User: What surface does this nanobody cover on its target, a bacterial phage integrase N-terminal SAM-like domain-containing protein?

Target sequence, possibly a single domain: MRETKTKDLDNVFFWETAWRFLDYELLKIRKKSLNTVAAYRASLNIYIDYLENVKGIRRENICFSDLGKENLKEYLMWMTEDKKWSPKTCNLRMTAIRSLLSYASEECIDITPLSVSSKTGPMSRFSAN

Starting nanobody: QVQLVESGGGLVQAGGSLRLSCTASGYTLSGFYLAWYRQAPGKERELVAAIGPVGFTGYADSVKGRFTISRDNTKNTVSLQMDSLKPEDTAVYYCNAVDYYRRSRRELNFWGQGTQVTVSS

Here is the predicted structure of the unmutated complex.
């Protein structure tokens, strides 16, 4: 059960940060190709679609706590068992999420625990395949 | 150092409109996440509306469709247009500014002193 009295502010912060990551940080600061940015955007959109369609978390309610260890572990299971995606594809999808969390942790100290947990979860064992 | 000053509150009849404004001095709000909160007597302070630096907005369910948050970075101002007001909207309204870029909400989390909105039947 998710507890928050500031969901609208957390939701606005999530979307603003995701947009800055894709359209400013990756594209203009890190000088990534349009194809690379598009790949990150696609991978993040797949997770957002998963939250909405599988977890029932609407886009106006998404916040960074929805990228926490428990949800990412369930996402990894969904990608491998329901979608049956290859380990390489699953790692690509998780890389986009981890990169967003790493960027967000540099922007806000409150995100740092989420970024660390995404790197030490089941995904690190799974990616050895 | 940052001071937020609200204006535009007052007494209005149900169904009427008010526009709240909050202007900052001592710092530029362009990178801030801006919000309006309200607190009725005997109740907890609640988030009403929020707007981020790029313009994404959020609203409490109780005000969706009736309230509109906006910002004008050239005037260092955030506003709340409140339409179709109800007696239940009666509260002290507070302006809030948070700068997540500074890595500490407590250091860069500013509040106004509040402005009273009273909606009569």
């Amino acid at each position: 059960m998710r507890e928050t009295k500031t969901k609208d502010l957390d939701n606005v912060f999530f979307w603003e940060t995701a947009w800055r990551f894709l359209d400013y940080e990756l594209l203009k600061i890190r000088k990534k190709s349009l194809n690379t940015v598009a790949a990150y955007r696609a991978s993040l959109n797949i997770y957002i679609d998963y939250l909405e369609n599988v977890k029932g978390i609407r886009r106006e309610n998404i916040c960074f706590s929805d990228l926490g260890k428990e949800n990412l572990k369930e996402y990894l299971m969904w990608m491998t068992e329901d979608k049956k995606w290859s380990p390489k594809t699953c790692n690509l999808r998780m890389t986009a999420i981890r990169s967003l969390l790493s960027y967000a942790s540099e922007e806000c100290i409150d995100i740092t625990p989420l970024s660390v947990s995404s790197k030490t979860g089941p995904m690190s064992r799974f990616s050895a395949n | 150092q940052v001071q937020l000053v609200e204006s535009g509150g007052g007494l209005v009849q149900a169904g009427g409109s008010l526009r709240l404004s909050c202007t900052a001095s001592g710092y530029t709000l362009s990178g801030f996440y801006l919000a309006w909160y309200r607190q009725a007597p005997g109740k907890e302070r609640e988030l009403v509306a929020a707007i981020g630096p790029v313009g994404f907005t959020g609203y409490a369910d109780s005000v969706k469709g009736r309230f509109t948050i906006s910002r004008d970075n050239t005037k260092n101002t955030v506003s709340l247009q409140m339409d179709s007001l109800k007696p239940e909207d009666t509260a002290v309204y507070y302006c809030n500014a948070v700068d997540y870029y500074r890595r500490s909400r407590r250091e860069l989390n500013f509040w106004g002193q509040g402005t009273q909105v009273t909606v009569s039947s």

Expert: It covers a mostly helical patch where the target's nonpolar L9, V12, F13, W15 and W19 lie among the charged D8, E16, R20 and E107. Numbering runs sequentially along each chain, without an antibody scheme. All structures and outcomes here are a model's predictions, plausible but unconfirmed by measurement.

User: Each round mutates the binder's running best, initially the starting design. What does A50→M do in CDR2?

Expert: It comes out far behind in the prediction. The binder's A50 rests against target L9, and with methionine the model finds no reliable placement for the binder. The space probably suits a methyl group and cannot take a long side chain. Alanine stays.

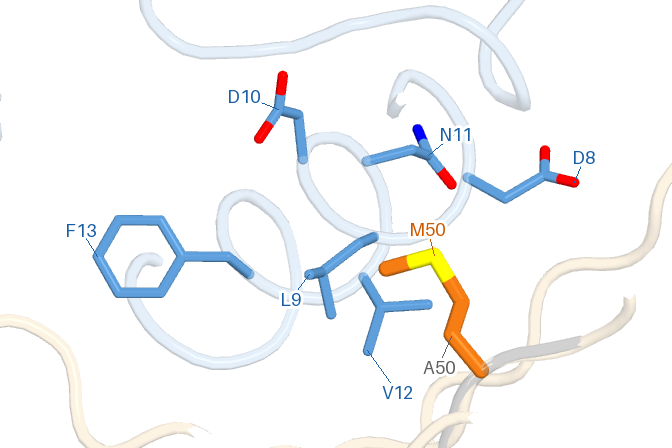
A50→M overlaid on the earlier pose near target L9 and V12, with the old side chain gray, the new one orange and target residues blue. Only one of the repeated predictions is pictured each time, with dashes for its possible hydrogen bonds; the description keeps to bonds found in a majority of the models.

User: What about F56→M/S104→H, in CDR2 and CDR3?

Expert: Predicted binding is much weaker. The binder's F56 lies against target W15, E16 and W19, and its backbone hydrogen-bonds to E16, while S104 has no stable partner. The variant has no dependable pose and is dropped. Methionine may fit the tryptophans less well than a flat ring, though the histidine could also be responsible.

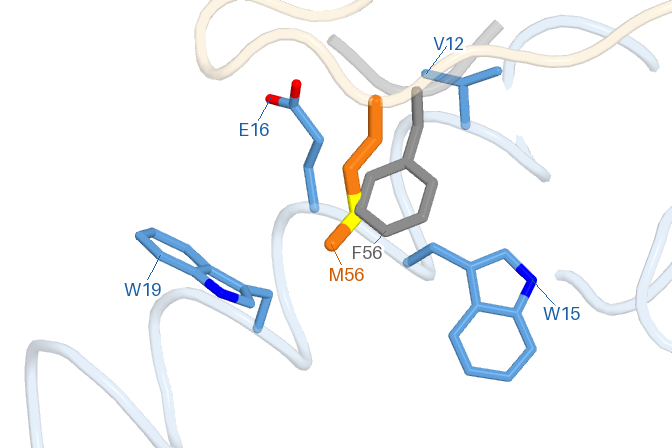
F56→M beside target W15, E16 and W19.

User: How does R103→N in CDR3 fare?

Expert: It is computed to be strongly unfavorable, so arginine remains. The binder's R103 leans on target E107, and with asparagine the docking becomes uncertain. A shorter, neutral side chain plausibly gives up both reach and attraction to this acidic edge.

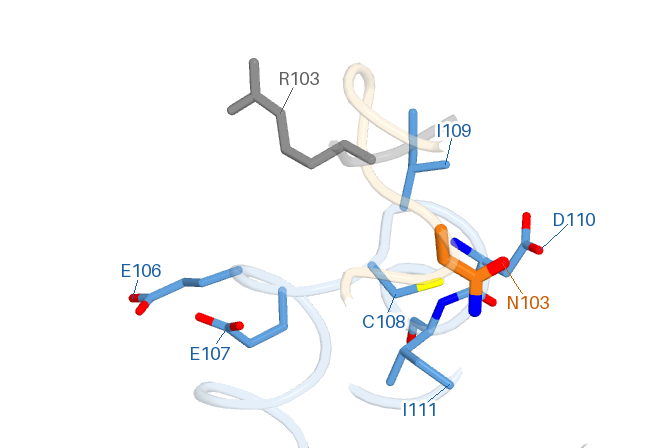
R103→N overlaid on the earlier pose near target E106, E107 and D110.

User: And Y101→R/E107→L, both in the binder's CDR3?

Expert: This pair comes out ahead in the prediction and becomes the running best. Binder Y101 hydrogen-bonds to target R20 and lies against R20 and E107, whereas arginine only grazes target E107. The binder's own position 107 has no lasting contact before or after, but its V98 now meets target L9. Removing a negative charge and adding a positive one may suit the acidic surface, though neither mutation can be credited alone.

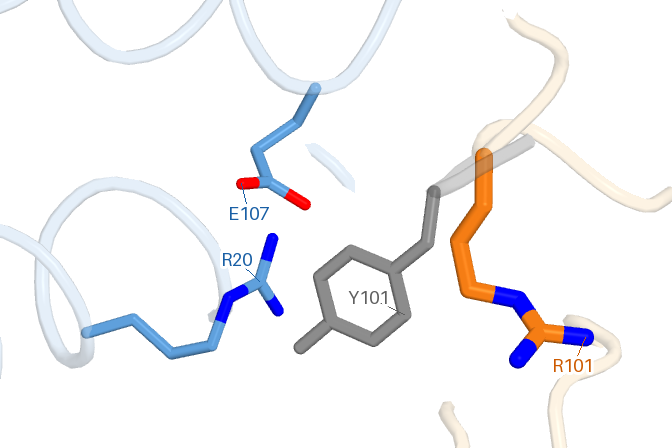
Y101→R beside target R20 and E107.

User: What happens with Y33→N in CDR1?

Expert: The variant is expected to be a much weaker binder and is set aside. In the running best, Y33 covers target L9, V12, F13 and E16 and hydrogen-bonds to E16 and R20. Asparagine yields no trustworthy complex, probably because it is too small and polar to cover that nonpolar patch.

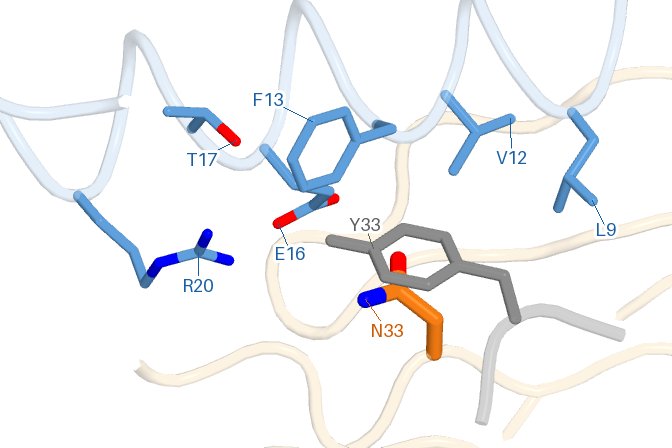
Y33→N among target L9, V12, F13 and E16.

User: What about Y33→M/L107→Y?

Expert: Predicted binding is weaker, and the running best stands. Methionine still reaches target L9, V12 and F13 but loses tyrosine's hydrogen bonds, a plausible cost. Binder position 107 remains without a steady partner. Elsewhere, binder L47 gains contact with target L9, and P53 with E16. However, the binder loses its D61 salt bridge to target R58, its V98 contact with L9 and its Y100 hydrogen bond to D10.

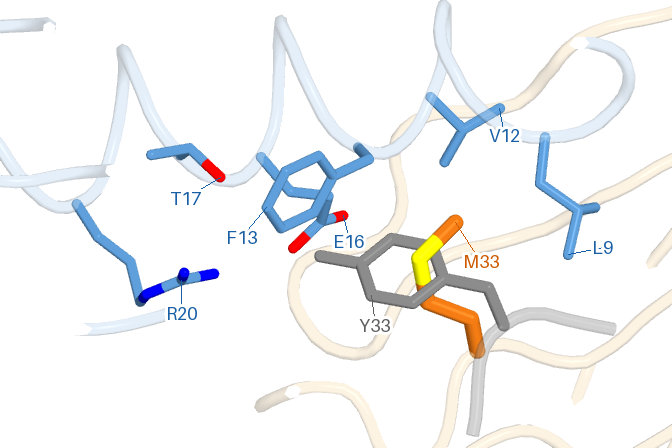
Y33→M near target L9, F13, E16 and R20.

User: And Y33→A/L34→D, neighbors in CDR1?

Expert: Together they are predicted to be very harmful, and neither is kept. Binder L34 only brushes target L9, beside the broad footprint of Y33, and the variant cannot be placed reliably. Alanine removes the ring, while aspartate puts a charge where a nanobody side chain usually faces the core. Either could explain the result.

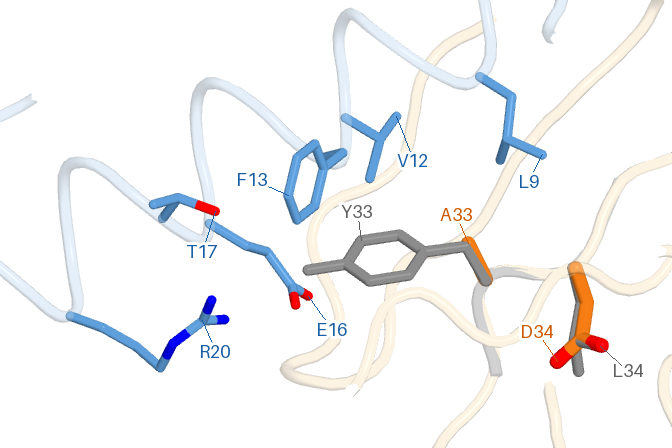
Y33→A/L34→D overlaid on the earlier pose near target L9, V12 and F13.

User: What does T57→W do in CDR2?

Expert: It falls far behind in the prediction. The binder's T57 makes only glancing contact with target V12, and tryptophan leaves no convincing pose. Light contact need not mean spare room, and the large ring may crowd the interface or distort the loop. Threonine stays.

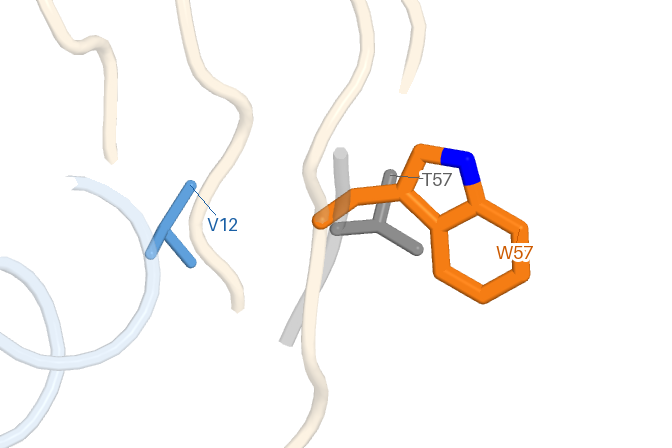
T57→W overlaid on the earlier pose beside target V12.

User: How about Y33→S?

Expert: Serine is computed to be highly unfavorable, so tyrosine is retained. Where the ring spans target L9, V12, F13 and E16, no dependable arrangement remains. A hydroxyl alone seems insufficient, presumably because serine neither covers the nonpolar surface nor reaches as far toward target E16 and R20.

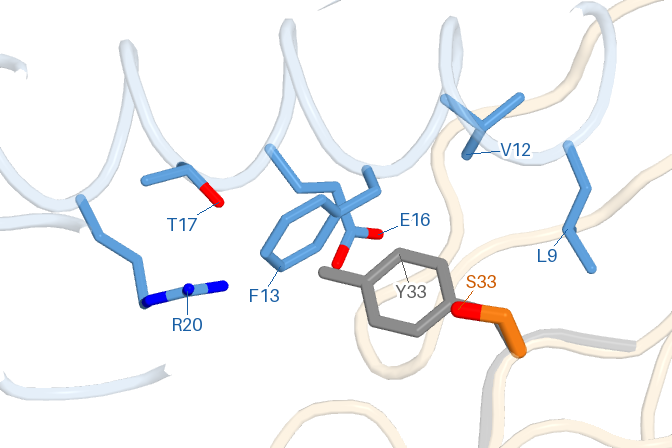
Y33→S overlaid on the earlier pose near target F13, E16 and R20.

User: What comes of G52→Q/F56→I in CDR2?

Expert: Predicted binding is far weaker, and both are discarded. Binder G52 skims target V12 and E16, and glutamine presses against E16. Isoleucine keeps none of F56's hold on target W15, E16 and W19. The binder shifts, and its V54 loses a backbone hydrogen bond to E16 and contact with E16 and W19. Added bulk at 52, the missing ring at 56, or both may unseat the loop.

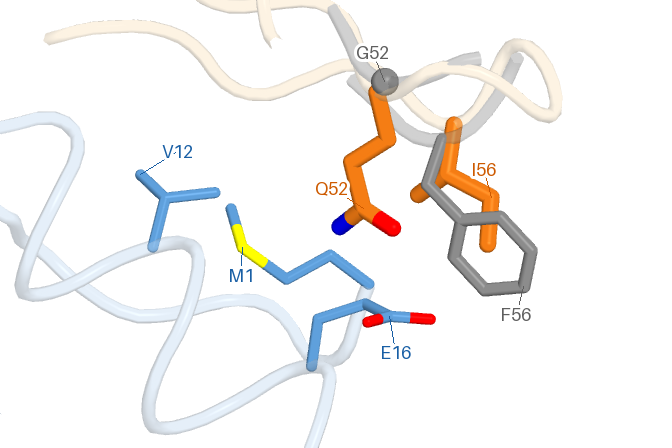
G52→Q/F56→I near target M1, V12 and E16, with the old binder overlaid on the new pose.

User: And G58→N, also in CDR2?

Expert: It is predicted to be helpful and joins the running best. Glycine scarcely reaches target V12, whereas asparagine hydrogen-bonds to target N11 and the backbone of E60. A small neutral amide appears to suit this polar rim, enough to outweigh a lost contact between binder Y100 and target L9.

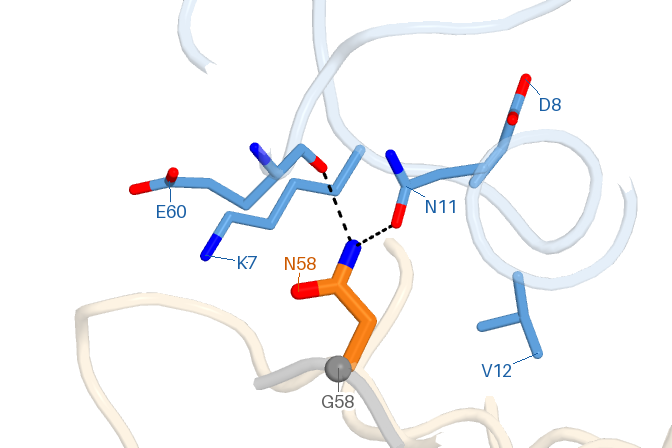
G58→N beside target N11, V12 and E60.

User: How does Y33→V compare with that design?

Expert: It comes out behind in the prediction, so Y33 stays. Valine keeps contact with target L9 and V12 but gives up F13 and E16, including the hydrogen bond. Binder P53 gains contact with target E16, while L47, D61 and K64 lose their interactions with target K7. Valine seems to supply only part of tyrosine's nonpolar coverage.

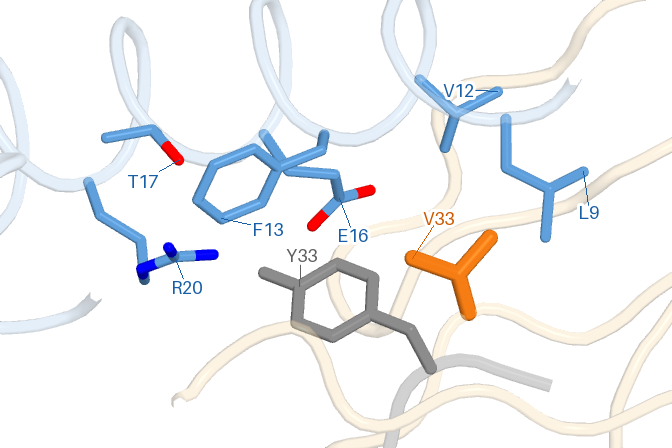
Y33→V among target L9, V12, F13 and E16.

User: What about R102→Y in CDR3?

Expert: The mutation is predicted to be harmless but no real gain, leaving the running best unchanged. The backbone of binder R102 hydrogen-bonds to the backbone of target E107, while tyrosine has no persistent contact. The contacts do not explain why that loss costs so little.

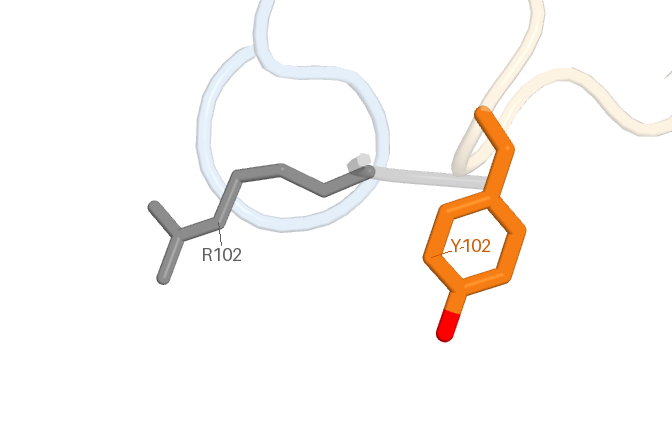
R102→Y with the old binder overlaid on the new pose and no target residue close enough to draw.

User: What happens with V54→T/R101→N, in CDR2 and CDR3?

Expert: This design is expected to be a far weaker binder and is not carried forward. Binder V54 nestles against target E16 and W19 and bonds to E16 through its backbone, while R101 lightly touches target E107. The variant's placement is uncertain. A hydroxyl beside W19 or the lost positive charge could be to blame.

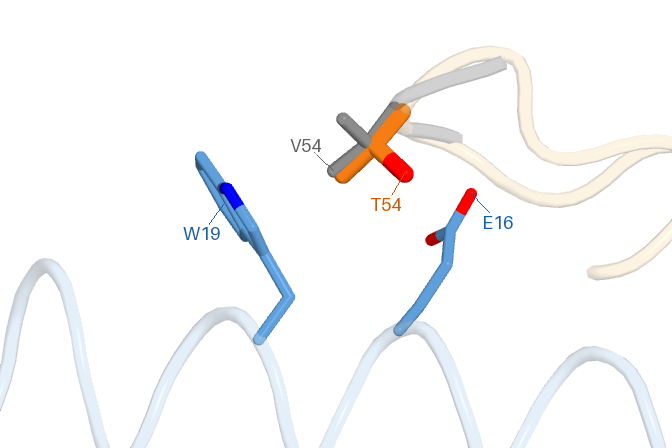
V54→T overlaid on the earlier pose beside target E16 and W19.

User: And Y59→W in CDR2?

Expert: Predicted binding is much weaker, so tyrosine remains. Binder Y59 makes a backbone hydrogen bond to target K7, whereas tryptophan has no stable contact. The binder also loses the contacts of L47 with target K7, A50 with L9 and F56 with W19. Such scattered losses suggest that the larger ring disturbs how the whole face sits.

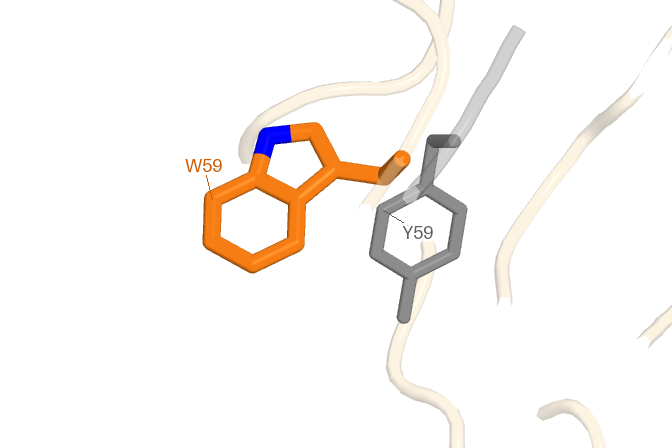
Y59→W, with no target residue near enough to draw.

User: What does N58→D/S104→L do?

Expert: The pair is computed to be very unfavorable and is dropped. Binder N58 bonds to target N11 and the E60 backbone, and S104 grazes target I109, but the variant has no credible pose. Aspartate cannot donate hydrogen bonds as the amide does and may be repelled by target D8 and E60. Leucine's share cannot be separated out.

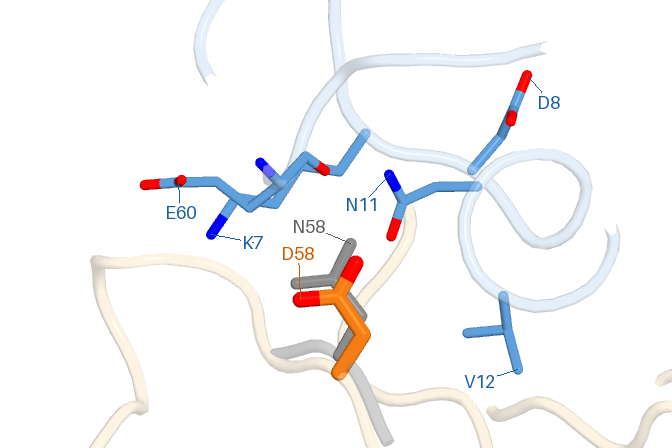
N58→D overlaid on the earlier pose near target D8, N11 and E60.

User: How about N58→W alone?

Expert: It is predicted to be harmful, and asparagine stays. Tryptophan trades the hydrogen bonds to target N11 and E60 for packing against K7 and V12. Binder F56 gains contact with target V12, but Y33 loses it, A50 leaves L9, and V54 loses its backbone bond to E16. Bulk at the rim apparently loosens the center.

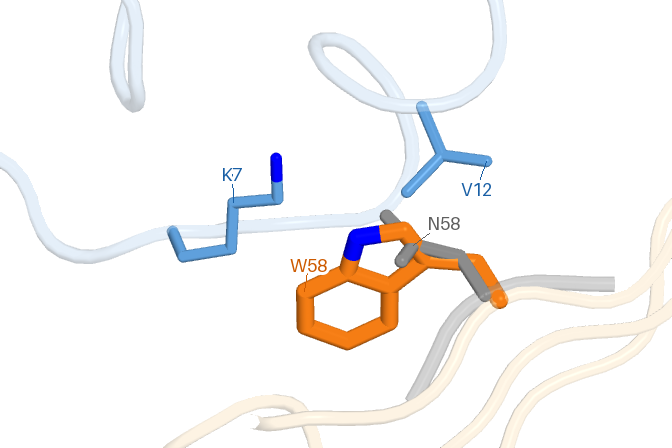
N58→W near target K7 and V12, with the old binder overlaid on the new pose.

User: And S104→G/L107→K in CDR3?

Expert: Predicted binding is stronger, making this the running best. Glycine, like serine, just brushes target I109. Binder K107 makes a backbone hydrogen bond to target D110, where leucine has no steady contact. Binder Y37 also gains a hydrogen bond to target D8, and R101 settles against target R20 despite their like charges. Glycine may let the loop adjust and lysine may complement the nearby acids, but their effects are not isolated.

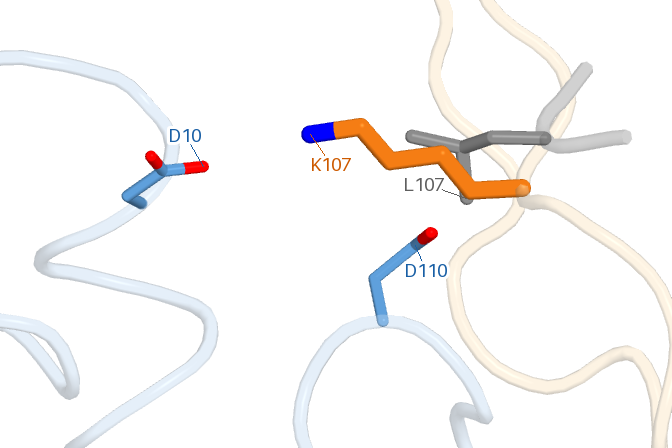
L107→K near target D10 and D110.

User: Which design is best overall?

Expert: The one carrying G58→N/Y101→R/S104→G/E107→K comes out far ahead of the start in the prediction, with a confidently modelled interface.

Its sequence: QVQLVESGGGLVQAGGSLRLSCTASGYTLSGFYLAWYRQAPGKERELVAAIGPVGFTNYADSVKGRFTISRDNTKNTVSLQMDSLKPEDTAVYYCNAVDYRRRGRRKLNFWGQGTQVTVSS

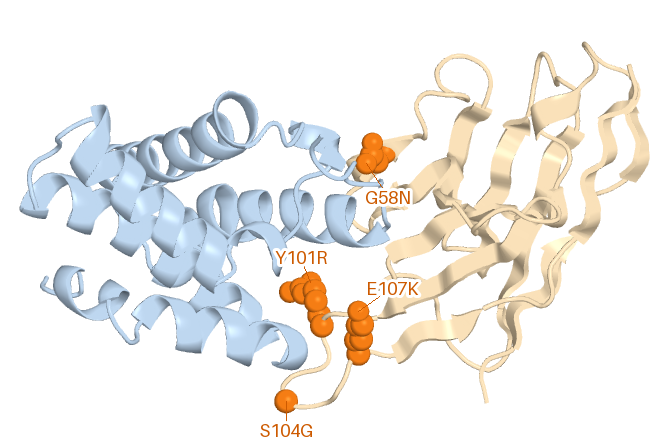
The whole final complex, with the target pale blue, the binder pale orange and side chains that differ from the start as orange spheres.

User: What does this target want from a binder?

Expert: The predictions favor a close nonpolar fit surrounded by polar contacts. Binder Y33 covers target L9, V12 and F13 while hydrogen-bonding to E16 and R20. Designs with nonpolar replacements there lose less than those with asparagine or serine, but none matches tyrosine. A small A50 fits against target L9, and binder Y100 lies on target D10, F13 and C108. In CDR2, nonpolar V54 and aromatic F56 meet target W19 while the backbone from 54 to 56 holds E16.

At the rim, the predictions favor a neutral amide at binder 58, which keeps its bond to the target's E60 backbone in the final design. They also lean toward a positive CDR3 facing target E107 and D110, with R103 retained, although position 102 tolerates tyrosine.

They disfavor methionine at binder 50 and tryptophan at 57, 58 or 59. Replacing V54 or F56, enlarging G52, and placing aspartate at 34 or 58 also look risky, though that evidence comes only from paired mutations.